# A nanobody against a bacterial methyltransferase-like protein

The surface covered by the starting nanobody lay across two helices of a bacterial methylated-DNA-protein-cysteine methyltransferase-like protein, the short loop after the second helix, and the proline-rich, acidic tail at the C terminus.

Target sequence: MTNDTSFYENVYKIVRQIPKGSVATYGLIAHWLGSQRASRAVGWALRAAPSGIPAHRVVKKDGTLAHAGVFGGEDFQRGWLEKEGVTFDQEGKVNMEHHVWPGPDDG

Starting nanobody: QVQLVESGGGLVQVGGSLRLSCVVSGSDVPILSLGWYRQAPGKRREMVADINNGGDTIYAGSVKGRFTISRDNAKKTSYLQMNNVKPEDTGVYYCRLISFTSYWGQGTQVTVSS

Predicted structure:
Amino acid sequence: MTNDTSFYENVYKIVRQIPKGSVATYGLIAHWLGSQRASRAVGWALRAAPSGIPAHRVVKKDGTLAHAGVFGGEDFQRGWLEKEGVTFDQEGKVNMEHHVWPGPDDG
Amino acid sequence: QVQLVESGGGLVQVGGSLRLSCVVSGSDVPILSLGWYRQAPGKRREMVADINNGGDTIYAGSVKGRFTISRDNAKKTSYLQMNNVKPEDTGVYYCRLISFTSYWGQGTQVTVSS
């Protein structure tokens, strides 16, 4: 793995702020961290996430769950999100209009 | 202490143009992105546009093709060029700085009249 360690830490700094009941997208996190093209790198960072990082709250732009090695698969990610109050449509995608996180809290 | 100061708001005719500016001053916090948000009365604040450190942009669908966000890193300034404005663009426009936390300006009013 050739990803920058400080990039991983920056991903975790953002992701730990996502509250229960909300989700963020790989692309928006990548955008904030300096490159919209870095969505795969965000995914790799989240697969390597230490204990306590709520990586399960990160989904694809359309609300599709990503495969997540640390999650044990999409069914486990969905279960964690549902316990947190996240709702899903009939296609199994997160209801993004209700759950998208607008970004880090006010400073 | 970080301060964000918006300017350039005001009254603009439907179909007209307006340019908003946001100057970042104070602390040396890292700037991950600079964004523009707007809030109409009784509505939630919504993202209008955001530009990251690498120059990539995001636009709300309602403004895509009409608004352009840009930044001047030397002046620590973000610009929102608003073209072909519509009545629904009326609202208070806020500059936002993302630096692992968010910093907000006080807002500048944009009013679109026919």
């Amino acid at each position: 793995m050739t990803n920058d360690t400080s990039f991983y830490e920056n991903v975790y700094k953002i992701v730990r702020q996502i509250p229960k009941g909300s989700v963020a997208t790989y692309g928006l996190i990548a955008h904030w961290l300096g490159s919209q093209r870095a969505s795969r790198a965000v995914g790799w960072a989240l697969r390597a996430a230490p204990s306590g990082i709520p990586a399960h709250r990160v989904v694809k732009k359309d609300g599709t769950l990503a495969h997540a090695g640390v999650f044990g698969g999409e069914d486990f990610q969905r279960g964690w999100l549902e316990k947190e109050g996240v709702t899903f449509d009939q296609e199994g995608k997160v209801n993004m209009e209700h759950h998208v996180w607008p970004g880090p809290d006010d400073g | 202490q970080v301060q964000l100061v918006e300017s350039g708001g005001g009254l603009v005719q439907v179909g007209g143009s307006l340019r908003l500016s946001c100057v970042v001053s104070g602390s040396d916090v890292p700037i991950l992105s600079l964004g523009w948000y707007r809030q109409a009365p009784g509505k939630r604040r919504e993202m209008v546009a955001d530009i990251n450190n690498g120059g990539d942009t995001i636009y709300a669908g309602s403004v895509k093709g009409r608004f352009t966000i840009s930044r001047d890193n030397a002046k620590k300034t973000s610009y929102l060029q608003m073209n072909n404005v519509k009545p629904e663009d009326t609202g208070v426009y806020y500059c936002r700085l993302i630096s692992f936390t968010s910093y907000w300006g006080q807002g500048t009013q944009v009013t679109v009249s026919s």

Residues are numbered sequentially along each chain, without an antibody numbering scheme. All structures and outcomes here were computed predictions, and none was confirmed by experiment.

At the start, the binder's CDR2 met target His31, Gly34 and Gln36, with Asp50 hydrogen-bonded to His31 and Ile58 resting against it. CDR3 reached from the helices to the tail: binder Phe100 lay against target Asn10, Lys13, Ile14 and Leu33, and binder Ile98 against Trp32 and Pro104. Each design was built on, and compared with, the best one up to that point, called the parent sequence.

## CDR2 and the target's His31–Gln36 stretch

If tested, G54N/T57N/S102R would be expected to come out behind the parent sequence. In CDR2, Gly54 had grazed target Gly34 and Thr57 had made a backbone hydrogen bond to Gln36, while Ser102 in CDR3 had bonded to the backbone of target Pro104. The variant could not be placed reliably, and no single swap could be blamed.

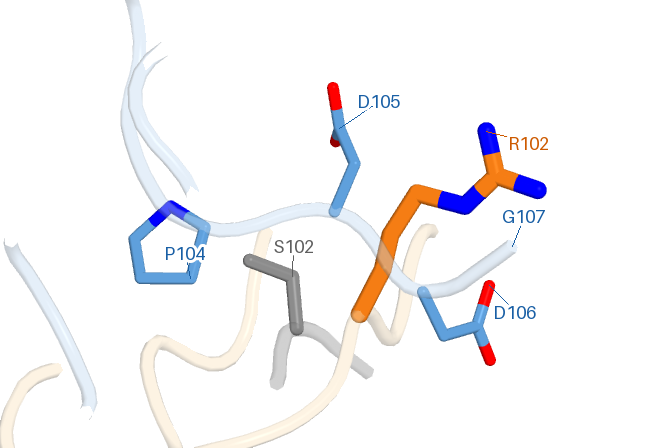
S102R beside target Pro104 to Gly107, with the old side chain gray, the new one orange and the target's residues blue. Here and below, any dashes link polar atoms that lie close in one sampled model; the description keeps to bonds found in a majority of the models.

Per the model, G54S probably left affinity about where it was. Serine turned the glycine's glancing contact into a hydrogen bond with the backbone of target Gly34. A bond at the edge of an interface may merely replace one to water, which could explain the lack of gain. Gly54 stayed.

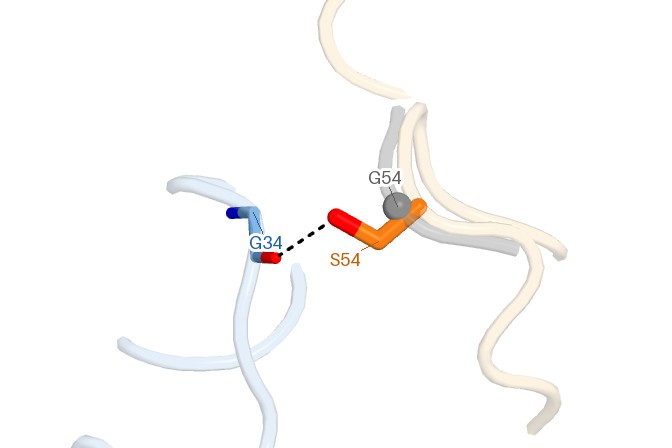
G54S next to target Gly34.

D56K on the binder sent predicted binding down against the parent sequence. Asp56 had leaned on target Gln36 and hydrogen-bonded to its backbone, whereas the lysine design had no dependable pose. Reversing the charge may have been unwelcome beside a loop that continues into target Arg37.

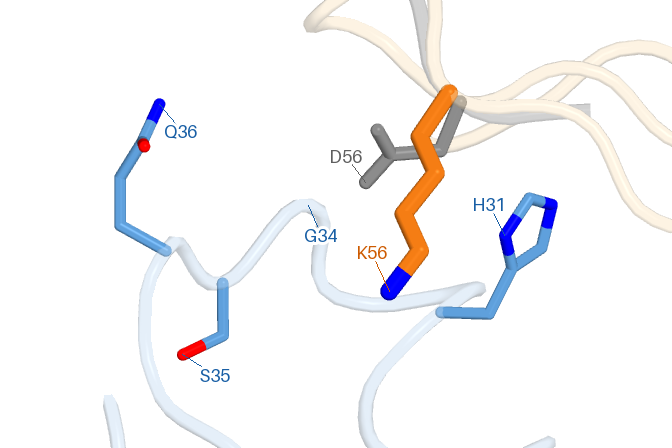
D56K with target His31, Gly34, Ser35 and Gln36.

In a test, D56P/R96Y/S102T should finish far behind the parent sequence. The swaps replaced Asp56 at target Gln36 and both CDR3 residues bonded to the tail's backbone: Arg96, at Pro102 and Pro104, and Ser102, at Pro104. No trustworthy complex emerged, and the individual effects could not be separated.

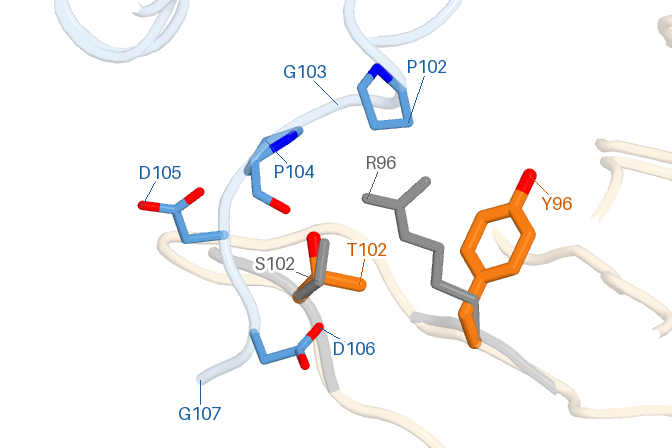
S102T and R96Y laid onto the earlier design's pose, near target Pro102 to Gly107.

By the model's account, N52F probably lowered affinity sharply. Asn52 in CDR2 had nestled against target His31 and Gly34, hydrogen-bonding to the His31 backbone. A phenyl ring cannot make that bond and needs more room, either of which might explain why the variant found no convincing pose. The starting sequence remained the parent.

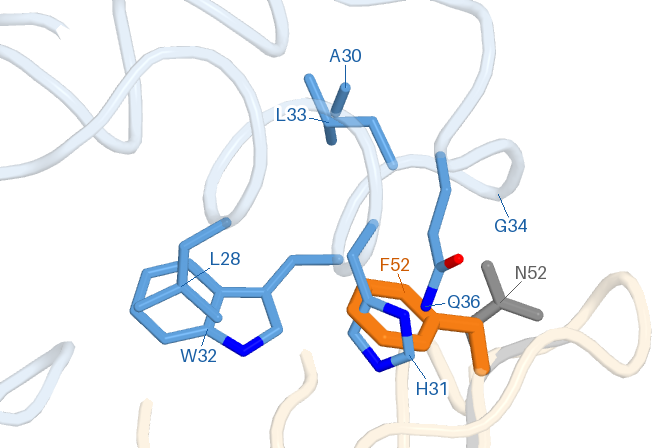
N52F laid onto the earlier design's pose, among target Leu28, His31, Trp32, Gly34 and Gln36.

## The tail, the first helix and the Gln36 loop

With T101R on the binder, predicted binding went up relative to the parent sequence. Thr101 in CDR3 had only brushed target Pro104 and Asp105, but arginine reached the backbone of Asp106 and hydrogen-bonded to it. A long, positive side chain plausibly suited a tail carrying neighbouring aspartates and the chain's terminal carboxylate. T101R was carried forward.

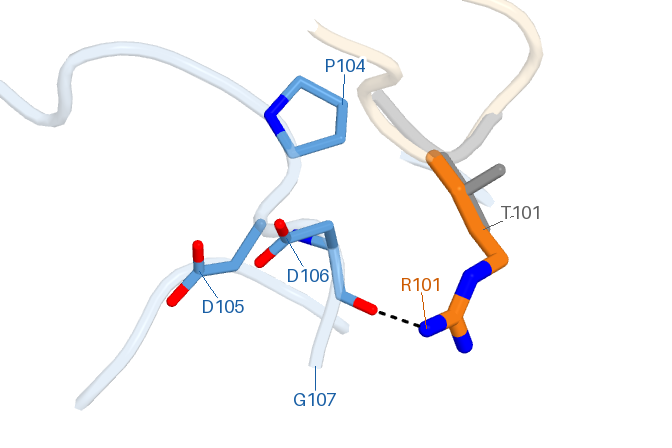
T101R alongside target Pro104, Asp105, Asp106 and Gly107.

Put to a test, S33N/F100Y/S102T would be expected to trail the new parent sequence by a wide margin. Ser33 in CDR1 had scarcely met target Trp32, and Ser102 had bonded to the tail. Phe100 had filled the patch of target Asn10, Lys13, Ile14 and Leu33, with its backbone bonded to Gln17. Tyrosine's hydroxyl might fit poorly there, but with several swaps and no reliable pose, that remained a guess.

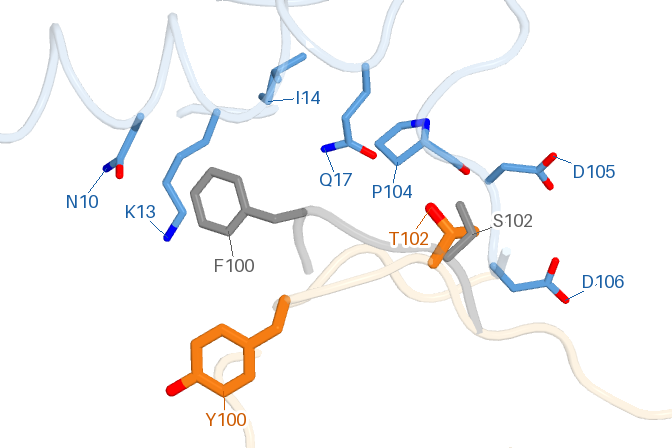
F100Y and S102T laid onto the earlier design's pose, with target Asn10, Lys13, Ile14, Gln17 and Pro104 to Asp106.

The model suggested that N52K/F100V/S102H cut affinity steeply. This design removed the amide bonded to target His31, shrank the ring lying on the first helix to a small branched group, and put an imidazole where serine had bonded to target Pro104. Its placement was uncertain, and any of these disturbances could have been responsible.

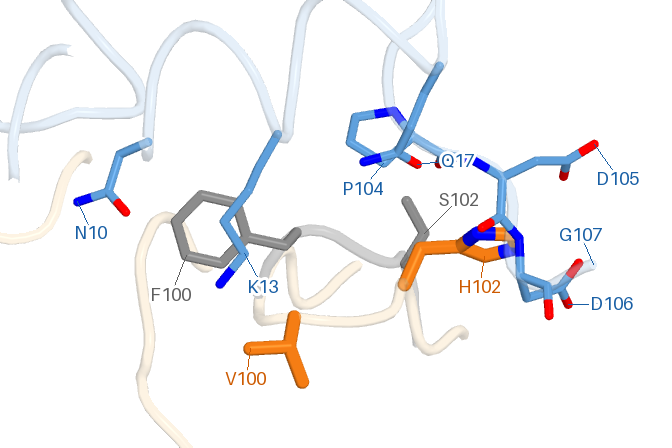
F100V and S102H laid onto the earlier design's pose, with target Asn10, Lys13, Gln17 and Pro104 to Gly107.

D56E on the binder moved computed binding up from the parent sequence. Glutamate kept the aspartate's contact with target Gln36 and the bond to its backbone, and also settled against Ser35. Read together with D56K, this suggested that the position favored an acid, and that an extra methylene let it cover more of the loop. Glu56 joined Arg101 in the parent.

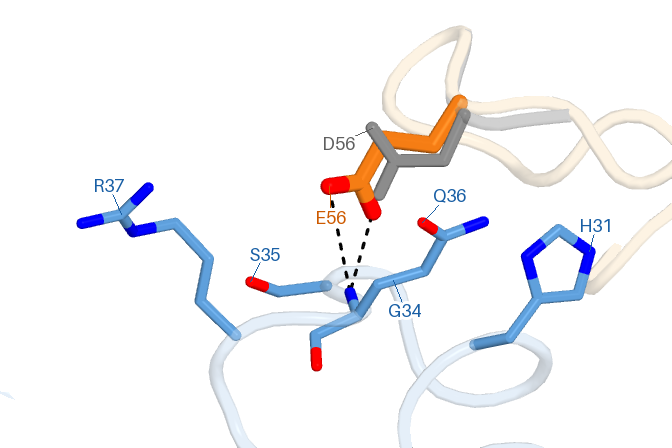
D56E with target His31 and Gly34 to Arg37.

## CDR3 between the helices and the tail

If tested, I98R should land far behind the parent sequence. Like isoleucine, arginine lay against target Trp32 and Pro104, and it added a hydrogen bond to the Trp32 backbone. Binder Tyr37 gained a hold on target Pro102, and Asn52 a further bond to His31. However, binder Phe100 lost target Asn10, Ile14 and its backbone bond to Gln17. In these surroundings, the longer, charged side chain seemed to be accommodated at the expense of the rest of CDR3.

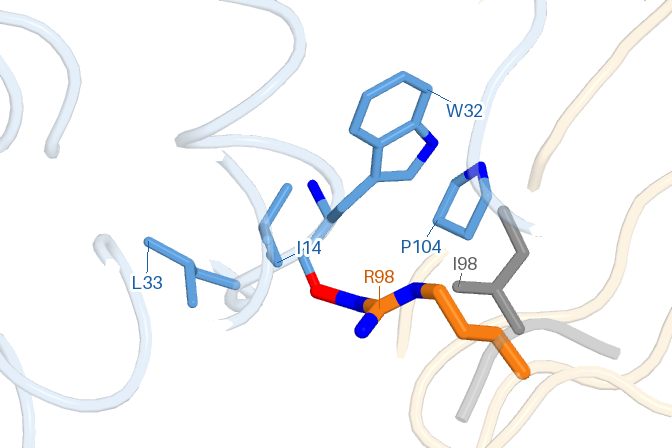
I98R among target Ile14, Trp32, Leu33 and Pro104.

Per the model, L32Y/F100Y/S102K probably weakened binding greatly. Leu32 in CDR1 had been in only faint contact with target Trp32 and Leu33, while Phe100 had covered the helical patch. In this parent, Ser102 bonded to target Pro104 and also paired its backbone with those of Asp105 and Gly107. All the replacements were larger, but without a credible pose, crowding could not be traced to any of them.

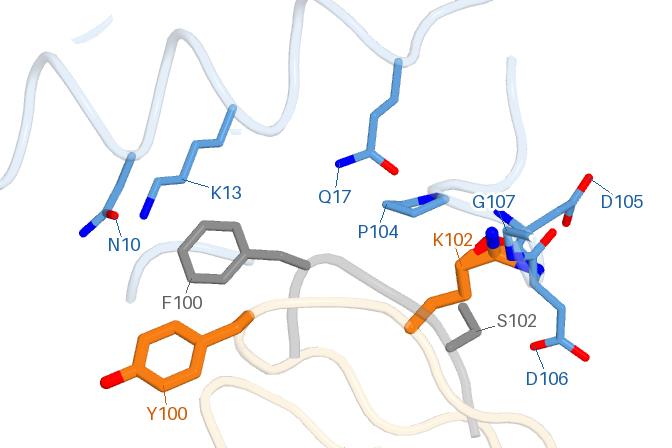
S102K and F100Y with target Asn10, Lys13, Gln17 and Pro104 to Gly107.

S102N on the binder left predicted binding far below that of the parent sequence. Serine had been tied closely to the backbone of target Pro104, Asp105 and Gly107, and the asparagine design could not be positioned with any certainty. With the neighbouring binder residues as they were, the tail may have left too little room for an amide.

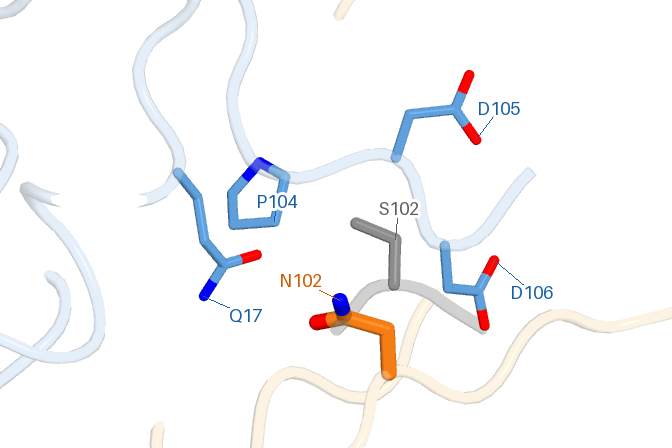
S102N near target Gln17, Pro104, Asp105 and Asp106.

A test of R96H would be expected to put it a long way behind the parent sequence. Arg96 had hydrogen-bonded to the backbones of target Pro102 and Pro104, whereas the shorter histidine only skimmed Pro102. Binder Tyr37 picked up target Pro102, and binder Arg44 the backbone of target His98. Meanwhile Phe100 lost target Ile14, Arg101 lost Gly107, and Ser102 lost its backbone bond to Asp105. Arg96 appeared to help hold this arrangement of loop and tail together.

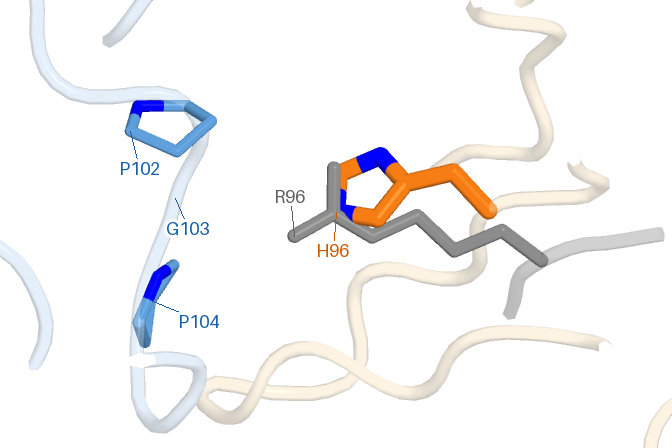
R96H facing target Pro102, Gly103 and Pro104.

According to the model, R101Y probably reduced affinity. In this parent Arg101 rested on target Gly107, and tyrosine lay against both Asp106 and Gly107. The broader contact did not help. Since neutral threonine had also ranked below arginine, positive charge near the acidic tail was the likelier asset.

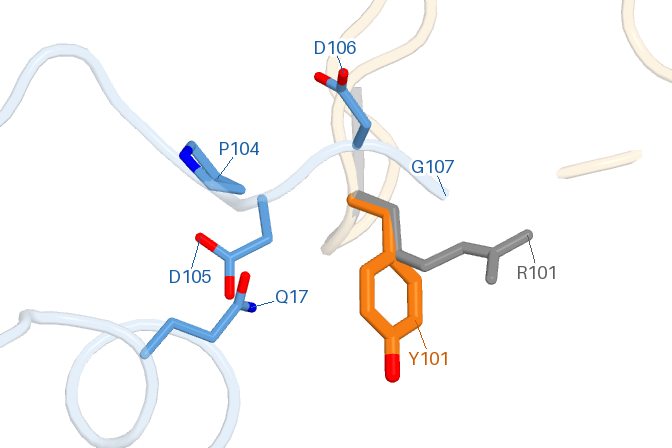
R101Y with target Gln17 and Pro104 to Gly107.

With T57N/F100Y/R101F on the binder, predicted binding fell far short of the parent sequence. The swaps altered the residue whose backbone bonded to target Gln36, added a hydroxyl to the ring on the first helix, and removed the positive charge beside target Gly107. No dependable pose resulted. Tyr100 had appeared only alongside other swaps, so its own cost stayed unknown.

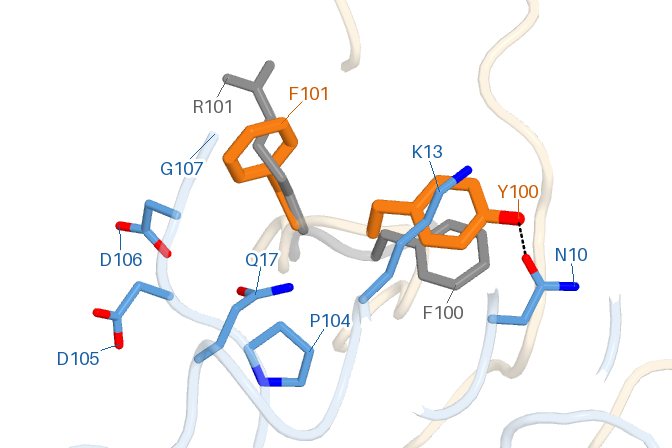
F100Y and R101F with target Asn10, Lys13, Gln17 and Pro104 to Gly107.

If tested, R96H/I98R/S102N should come out ahead of the parent sequence, although each swap alone had been predicted to do great harm. His96 gave up the arginine's bonds to the tail and just grazed target Pro102. Arg98 lay against target Trp32 and Trp101, where isoleucine had met Trp32 and Pro104. Asn102 traded the serine's hydrogen bonds for contact with target Pro102, which binder Tyr37 and Trp104 now touched as well. Phe100 lost target Gln17 and Leu33, and Arg101 lost Gly107.

The tail seemed to have found a different seat on the binder. Perhaps removing the arginine at 96 made space, and relieved charge repulsion, for one at 98. The swaps were carried forward as a set.

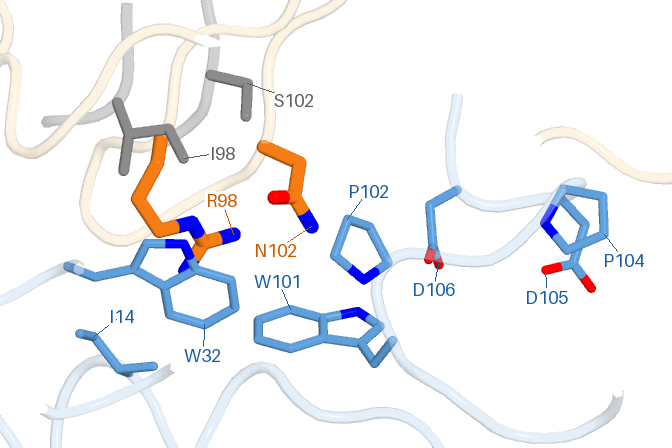
S102N and I98R with target Ile14, Trp32, Trp101, Pro102 and Pro104 to Asp106.

Per the model, the reversal R98I probably lowered affinity drastically. Arg98 had lain against target Trp32 and Trp101, and restoring isoleucine left no reliable pose. A flat, positive guanidinium group can pair with aromatic rings in a way isoleucine cannot. Arg98 was kept: it appeared necessary beside His96 and Asn102, despite being costly beside Arg96 and Ser102.

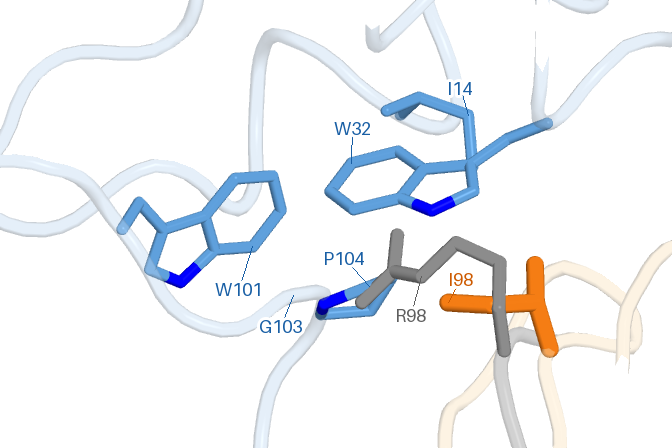
R98I among target Ile14, Trp32, Trp101, Gly103 and Pro104.

## The CDR2 backbone at target Gln36

T57A on the binder left predicted binding level with the parent sequence. Alanine made the same backbone hydrogen bond to target Gln36 as threonine had, which suggested that the threonine's hydroxyl and branching added little. Thr57 was retained.

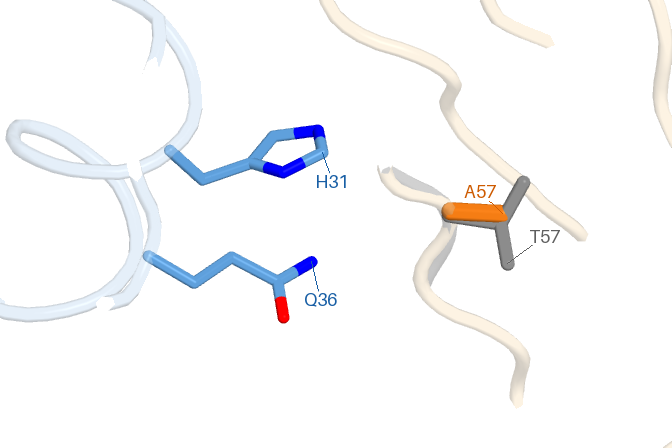
T57A near target His31 and Gln36.

## What the target wants from a binder

The best design overall carried D56E/R96H/I98R/T101R/S102N. It was predicted to bind far better than the start, and its interface was modelled with confidence.

Final nanobody: QVQLVESGGGLVQVGGSLRLSCVVSGSDVPILSLGWYRQAPGKRREMVADINNGGETIYAGSVKGRFTISRDNAKKTSYLQMNNVKPEDTGVYYCHLRSFRNYWGQGTQVTVSS

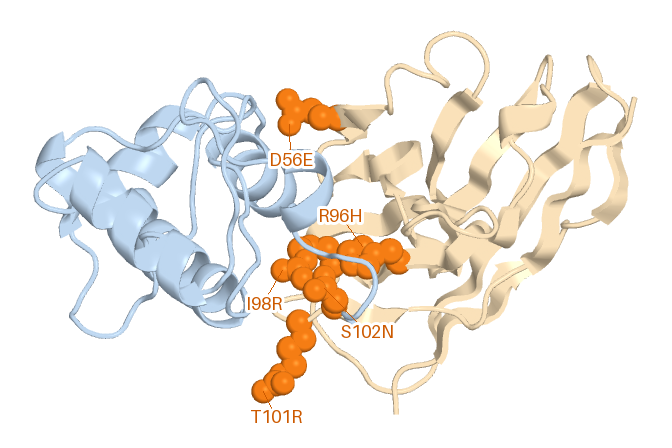
The whole final complex, with the target pale blue, the binder pale orange and the side chains that differ from the start as orange spheres.

Along target His31 to Gln36, the predictions favored a polar CDR2. Binder Asp50, Asn52 and Ile58 gathered around His31, with a compact hydrogen-bonding residue preferred to an aromatic ring at 52. Position 56 did best with glutamate and poorly with lysine. Position 54 accepted serine, and 57, which bonded through its backbone, accepted alanine.

On the first helix, binder Phe100 covered target Asn10, Lys13 and Ile14. Every design that replaced it ranked far lower, though none changed it alone, so keeping this ring was the cautious choice.

At the tail, the predictions favored arginine at binder 101, even though it made no clear contact in the final pose. They also favored Arg98 against target Trp32 and Trp101, when accompanied by His96 and Asn102. The binder's framework completed that arrangement: Tyr37 and Trp104 lay on target Pro102, Arg44 and Arg45 lay on Pro104, and Arg44 and Trp104 bonded to the backbones of target Glu97 and Asp106, respectively.

The predictions argued against bulk at 52, positive charge at 56, trading the charge at 101 for a ring, and changing 96, 98 or 102 singly. Those CDR3 positions behaved as a unit, and an added hydrogen bond at one position did not by itself signal a better design.